Editing a minibinder against anaerobic ribonucleoside-triphosphate reductase activating protein

Target sequence: MDSGVFFTQEAEDKIIADLNDTRIKRRGLSLSGGDPLHPANVPHILKLVKRVREECPGKDIWVWTGYTLDELDDAQREVTQYIDTLIDGKYEQDKRDLNLEWRGSSNQIIHRFTEL

Starting binder sequence: MVEEFDVKVFLDSENPKGVIGKIEYDEEKNELIITYEDDGEEKKVILDDYFVPGIYKMLKKNSKLKDKPLARVFISEKGEVLAPIILDYEEEN

The predicted pose of the binder on its target:
């Protein structure tokens, strides 16, 4: 298993500094790879998203995951309380649709947690 | 089809300032290919997971921001891509 997501404190600090950089404005943070919600990554991702909410006002947070929202355990779901958008589900080649925004196949669902 | 996007690659152990690399999307294989130079050698890392189409579409939407890195990618000492951090730039208007 190769999750691809492993945040050191130094990497976390750089992410926060980048989000607060006034010279290069960023809308927010997008997390992909890994999976961000893989159980081994959840403690680190939770710490990161909480810190963004506390230290980076006005920035949105997006997460891509291969899990579906309904199958998340309590720890995974706690992460979703701190993000704006979750795109769930695994890419499926037979449902590929190049016209979809933010995802590659029609089984993947966009969940918006922040009302506009 | 293959499209290229600029990225800034941060090497976890040897290059804290980062280097400029390229991300290419291979539509047929559903892969992102990251190419960068490390210590005079060209290196390649392949992402081939379910989140790849989402990353590609975010990169493509932001590709009109010329002369800026579109993404920051952290690569471990083992040559593994840590979670790609794709940061949208805020549009002025």
């Amino acid at each position: 298993m190769d999750s691809g997501v492993f945040f050191t404190q130094e990497a976390e600090d750089k992410i926060i500094a980048d989000l607060n950089d006034t010279r290069i404005k960023r809308r927010g943070l997008s997390l992909s790879g890994g999976d961000p919600l893989h159980p081994a990554n959840v403690p680190h991702i939770l710490k990161l998203v909480k810190r963004v909410r506390e230290e980076c006002p006005g920035k949105d947070i997006w997460v891509w995951t291969g899990y579906t929202l309904d199958e998340l355990d309590d720890a995974q779901r706690e992460v979703t309380q701190y993000i704006d958008t979750l795109i769930d589900g695994k890419y499926e080649q037979d449902k590929r649709d190049l016209n979809l925004e933010w995802r590659g196949s029609s089984n993947q669902i966009i969940h918006r947690f922040t009302e506009l | 089809m293959v499209e290229e996007f600029d990225v800034k690659v941060f090497l976890d152990s040897e290059n804290p300032k980062g280097v400029i690399g390229k991300i290419e999307y291979d539509e047929e294989k559903n892969e992102l290919i990251i190419t960068y130079e490390d210590d005079g050698e060209e290196k390649k890392v392949i992402l081939d997971d379910y989140f790849v189409p989402g990353i590609y579409k975010m990169l493509k939407k932001n590709s009109k921001l010329k002369d800026k890195p579109l993404a920051r990618v952290f690569i471990s000492e083992k040559g593994e891509v840590l979670a790609p951090i794709i940061l949208d730039y805020e549009e002025e208007n």

The target is anaerobic ribonucleoside-triphosphate reductase activating protein from Gammaproteobacteria, possibly just one domain of it. A strand of the 93-residue binder pairs with the target strand containing R27 and S30. Nearby, a binder loop and helix meet the target's aromatic residues W64, Y91 and W102. All structures and binding outcomes here are computed, not measured. Edits are always to the binder, and each step is built on and compared with the best design so far.

Step 1 makes the edits F74Y and D88S. F74 has no stable contact, while D88 forms a backbone hydrogen bond and a salt bridge with target R27. Predicted affinity is about the same. Y74 grazes target I15 and S88 rests against target R26, suggesting that the salt bridge is dispensable. Neither edit is kept.

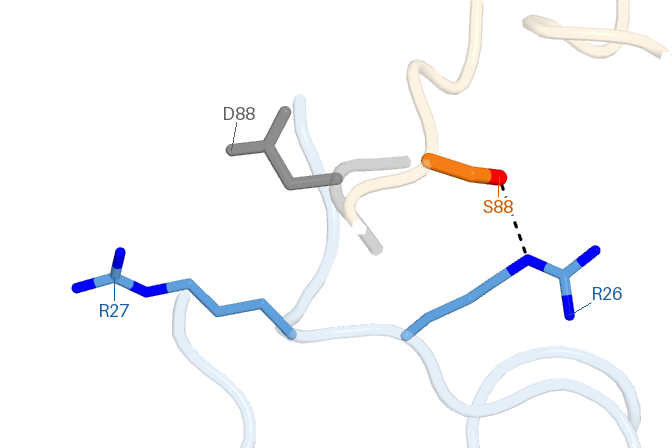
D88S beside target R26 and R27, with the old side chain gray, the new one orange and target residues blue. Here and below, any dashes link polar atoms that lie close in one sampled model; the text goes by what most predictions agree on, which may be fewer bonds.

Step 2 combines D6E, at a position without lasting contact, with L82V, where leucine touches target F6. Predicted binding hardly changes. E6 finds no partner either, and V82 meets target S3, perhaps an even exchange. The starting design stays.

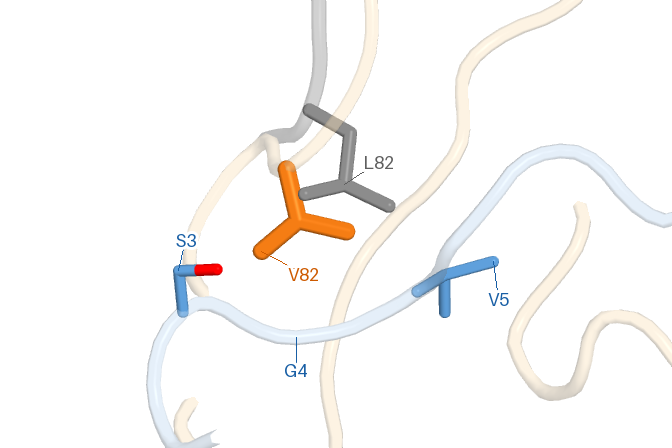
L82V near target S3, G4 and V5, with the old binder overlaid on the new pose.

Step 3 tries N30W and K57V. N30 lies against target Y91, and K57 hydrogen-bonds to the backbone of target L98, L100 and R103. The variant is predicted to bind worse and is dropped. It cannot be placed reliably on the target. Tryptophan's bulk or valine's poor fit to a helix could be responsible.

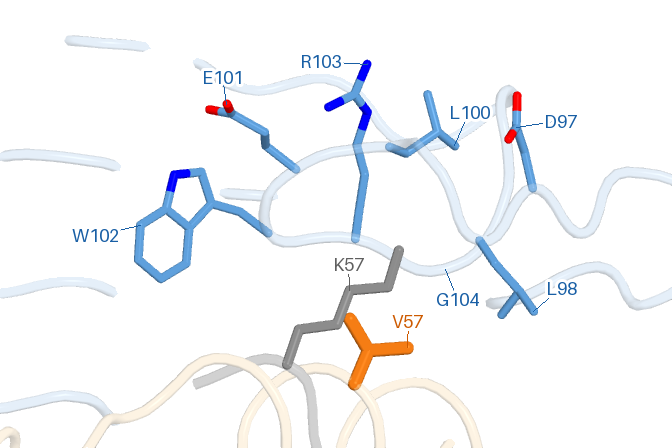
K57V beside target L98, L100, W102 and R103.

Step 4 replaces the same lysine through K57Y and adds E80R at a loop position with no regular partner. Predicted affinity stays level, so neither edit is retained. Y57 lies against target E101 and W102, and R80 forms a salt bridge with target D2. These gains may offset the lysine's lost hydrogen bonds.

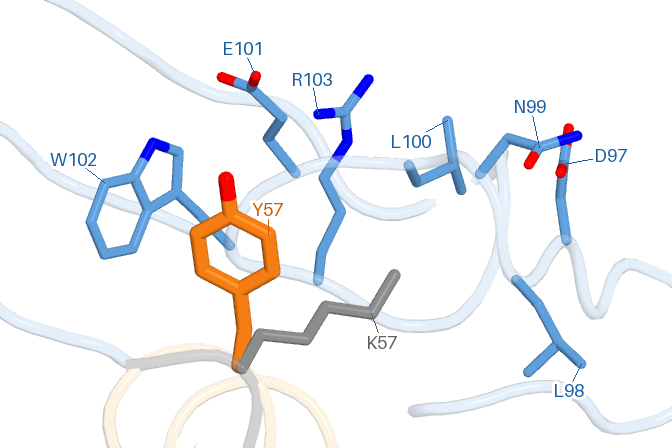
K57Y beside the target loop from D97 to R103.

Step 5 introduces G54L and I86E. G54 skims target W64, W102 and R103, while the backbone of I86 bonds to target S30. Predicted binding is weaker, and the pair is discarded. No dependable complex emerges. Leucine may crowd the tryptophans, or glutamate may put a charge where the paired strands exclude water.

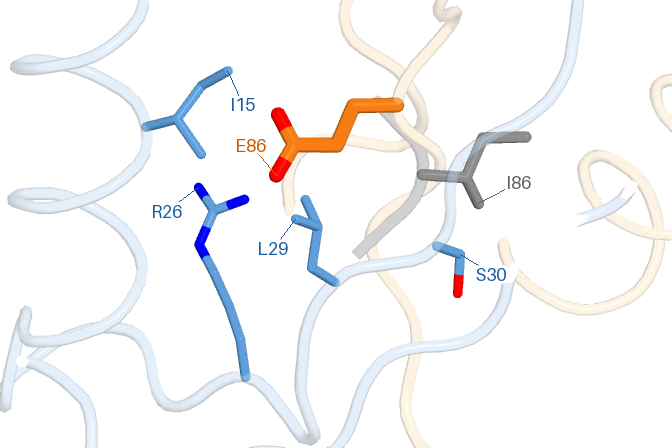
I86E near target I15, R26, L29 and S30.

Step 6 makes F51D and L87Y. F51 touches target S32 and G33, and L87 touches target R26 and L29. By the model, this variant is about as likely to bind, and it is not adopted. D51 meets target W64 and hydrogen-bonds to Q108, while Y87 bonds to target S30 and S32. New polar contacts seem to compensate for the lost packing.

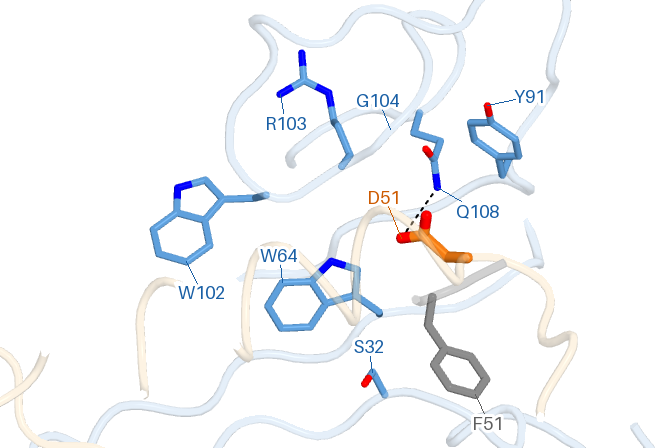
F51D among target S32, W64, Y91 and Q108.

Step 7 applies N30F and K57S to the asparagine beside target Y91 and the lysine bonded to the target loop around L100. Predicted binding is essentially unchanged, leaving the starting design in place. F30 reaches target Y91 and R96, and S57 touches target W102. Lysine again appears replaceable, so its loss alone probably does not explain step 3.

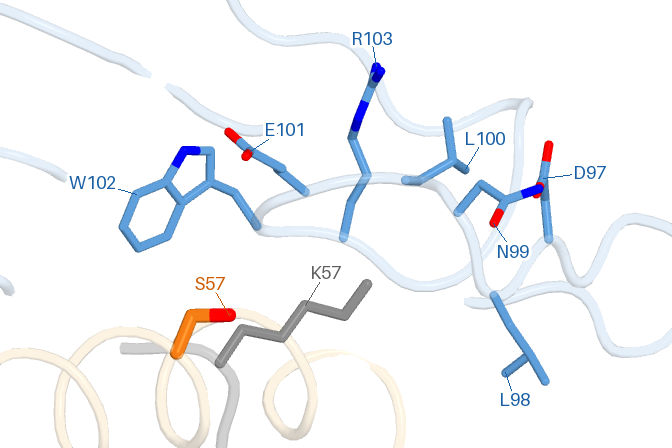
K57S beside target residues D97 to R103.

Step 8 pairs F51I, at the contact with target S32 and G33, with L87K, at the contact with target R26 and L29. Predicted affinity is far lower, and both edits are dropped. There is no trustworthy structure to inspect, but lysine may be repelled by target R26, a problem the neutral tyrosine avoids. F51I could also contribute.

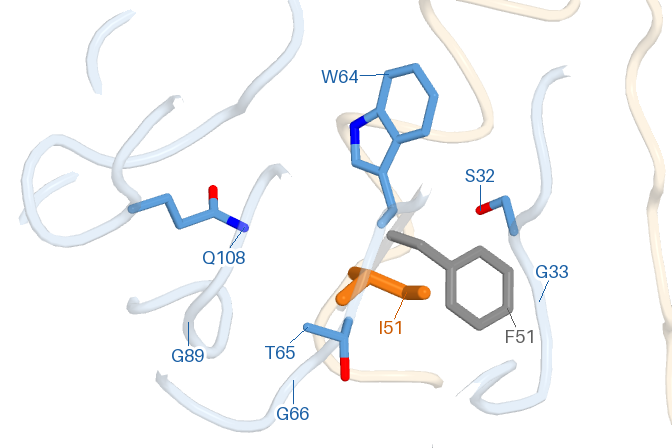
F51I near target S32, G33, W64 and G66.

Step 9 combines L87K, again replacing the leucine beside target R26, with Y50R. Y50 hydrogen-bonds to target D35 and nestles against target G66, K90 and Y91. This design is predicted to bind far worse and is set aside, its placement uncertain. Suspicion falls on L87K, shared with step 8, although neither step isolates it.

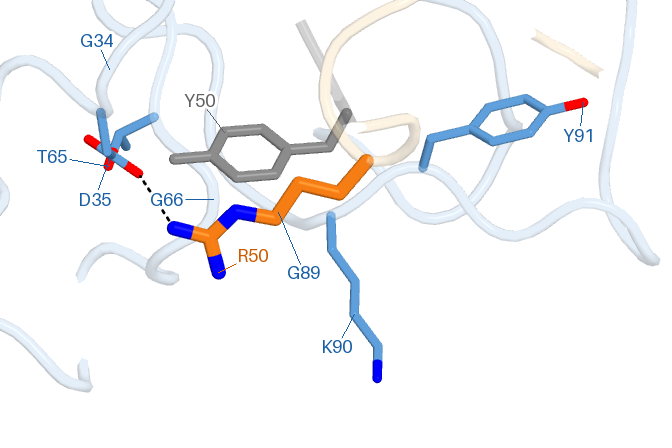
Y50R among target D35, G66, K90 and Y91.

Step 10 changes that same tyrosine through Y50D, along with E80G at the loop position lacking a partner. The variant is less likely to bind, by the model, and is not kept. Its contacts cannot be read with confidence. Aspartate may fill the tyrosine's space poorly and repel target D35, and glycine may loosen the binder's loop.

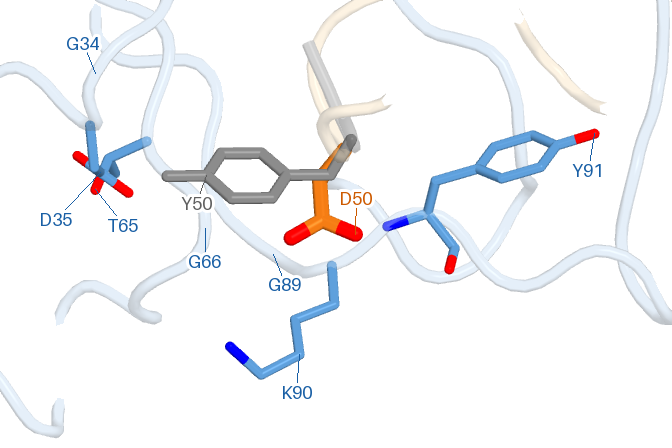
Y50D among target D35, G66, K90 and Y91.

Step 11 makes L82S and P84L in the pairing strand. L82 rests on target F6, and P84 only brushes target S30, S32 and G33. Predicted binding is stronger, and this becomes the best design so far. S82 still touches target F6 and gains a backbone hydrogen bond with target G34, while L84 gains one with target S32. Binder F74 also reaches target F7. Proline has no backbone NH to donate, so replacing it plausibly extends the strand pairing, though the effects of the two edits cannot be separated.

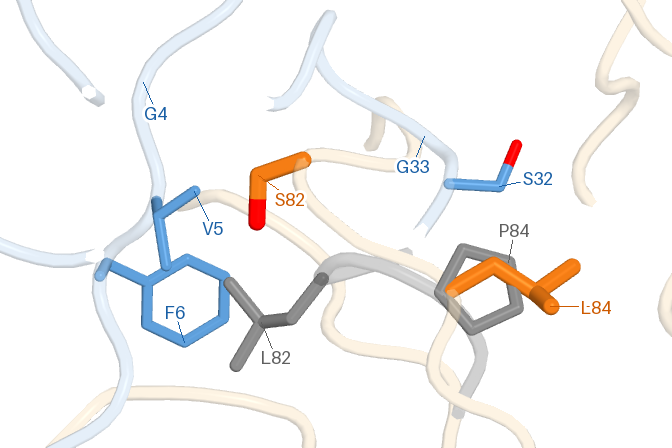
P84L and L82S near target F6, S32 and G33.

Step 12 edits the helix with I55T and M58K. At this point I55 contacts target S32 and W64, and M58 lies against target W62, W64 and W102. Predicted affinity is higher, and both edits carry forward. T55 hydrogen-bonds to target S32, while K58 keeps the tryptophan contacts and adds target S30. Threonine offers the serine a polar partner, and lysine can lay its long chain and positive charge against aromatic rings. Either could account for the gain.

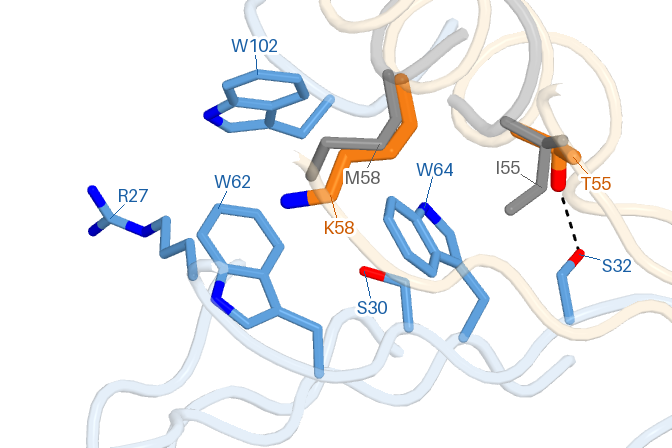
M58K and I55T near target S30, S32, W62, W64 and W102.

Step 13 tries N30Q and P53A. Both old residues touch target Y91, and P53 also meets target G104. The design is predicted to bind better, so both edits are kept. Q30 stays on target Y91, while A53 makes only glancing contact with target R103 and G104. These contacts do not explain the improvement.

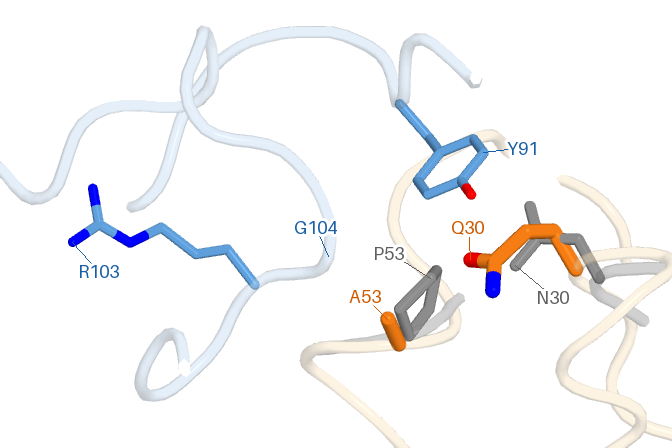
P53A and N30Q beside target Y91, R103 and G104.

Step 14 introduces Y50E and E90D. Y50 now lies against target K90, its backbone bonded to target Y91 and Q108, and binder E90 pairs its backbone with target K25. Predicted binding is far weaker, and the edits are discarded. No reliable arrangement is found. As in step 10, trading an aromatic ring for an acid may be costly, but E90D could share the blame.

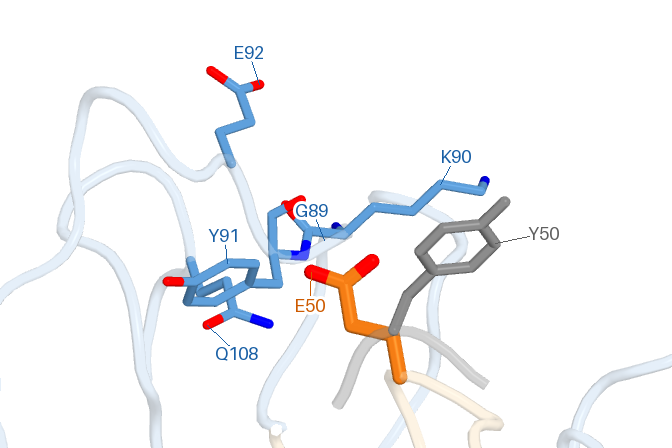
Y50E near target K90, Y91 and Q108, with the variant overlaid on the earlier design's pose.

Step 15 makes E28G and R72M. E28 has no persistent contact, while R72 forms a salt bridge with target D18 and sits near the like charge of target R26. Predicted affinity is lower, so neither edit stays. G28 also lacks a partner, and M72 settles against target K14 and I15. That packing may not repay the lost salt bridge, although added flexibility from glycine could matter too.

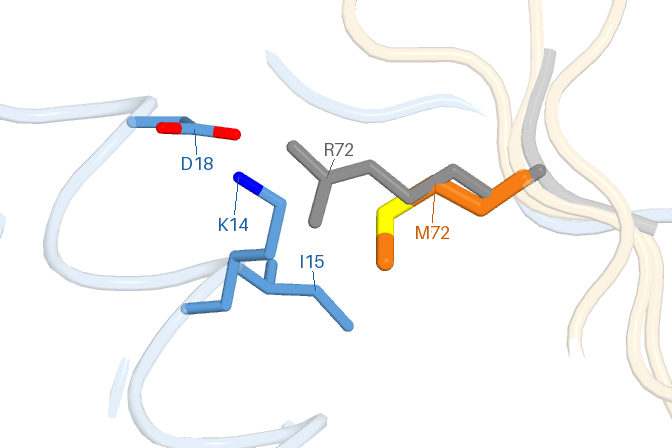
R72M beside target K14, I15 and D18.

Step 16 combines Y50Q, at the contact with target K90, Y91 and Q108, with I86D, where isoleucine both pairs with and leans on target S30. The variant is predicted to bind worse and is dropped. Q50 keeps target K90 and Y91 but loses Q108, and D86 keeps only the backbone bond. Binder E90 also loses its bond to target K25. Smaller polar side chains may support this interface less well.

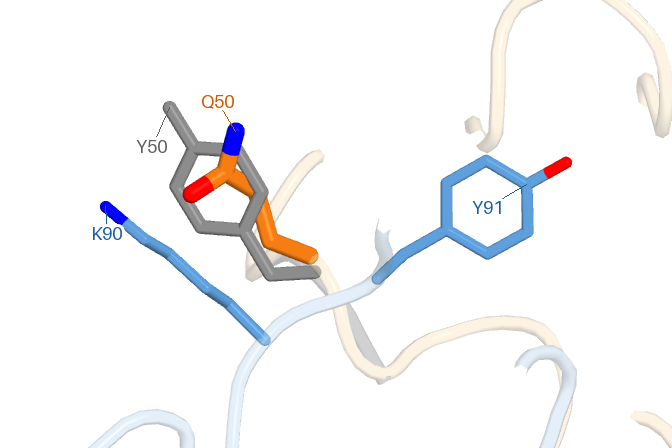
Y50Q beside target K90 and Y91.

The overall best design comes from step 13. It carries N30Q, P53A, I55T, M58K, L82S and P84L, has a confidently modelled interface, and is predicted to bind far better than the start.

Final binder sequence: MVEEFDVKVFLDSENPKGVIGKIEYDEEKQELIITYEDDGEEKKVILDDYFVAGTYKKLKKNSKLKDKPLARVFISEKGEVSALIILDYEEEN

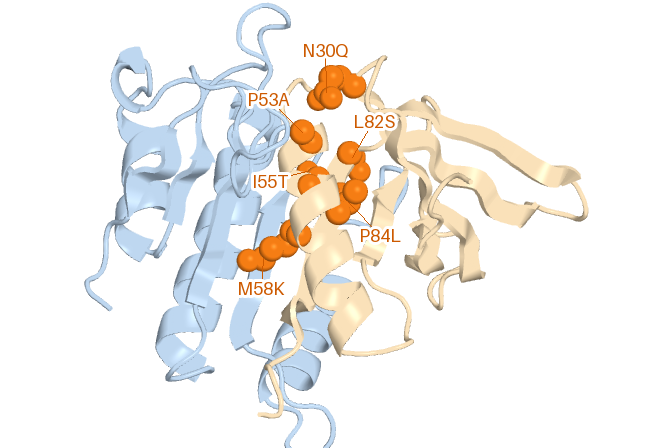
The final complex, with the target pale blue, the binder pale orange and side chains that differ from the start as orange spheres.

The predictions favor a binder that pairs a long strand with the target, using the backbone at binder positions 84, 86, 88 and 90 to follow the target from S32 back to K25. They favor leucine over proline at 84, introduced together with serine at 82. Hydrophobic side chains suit binder positions 85 to 87, with I85 against target F7, I15 and L31, and L87 against target L19 and R26. In the binder's helix, the favored combination is a small hydrogen-bonding residue at 55 for target S32 and lysine at 58 for the target's tryptophans. Alanine at 53 with glutamine at 30 is also preferred, for unclear reasons.

The predictions further favor keeping the binder's tyrosine at 50 and its arginine at 72, opposite target D18, while the side chains at 51, 57 and 88 tolerate some change. They disfavor designs with lysine at 87, an acid at 86, or a charged residue or glutamine at 50. Because every edit comes with a partner, these preferences for single positions remain inferences.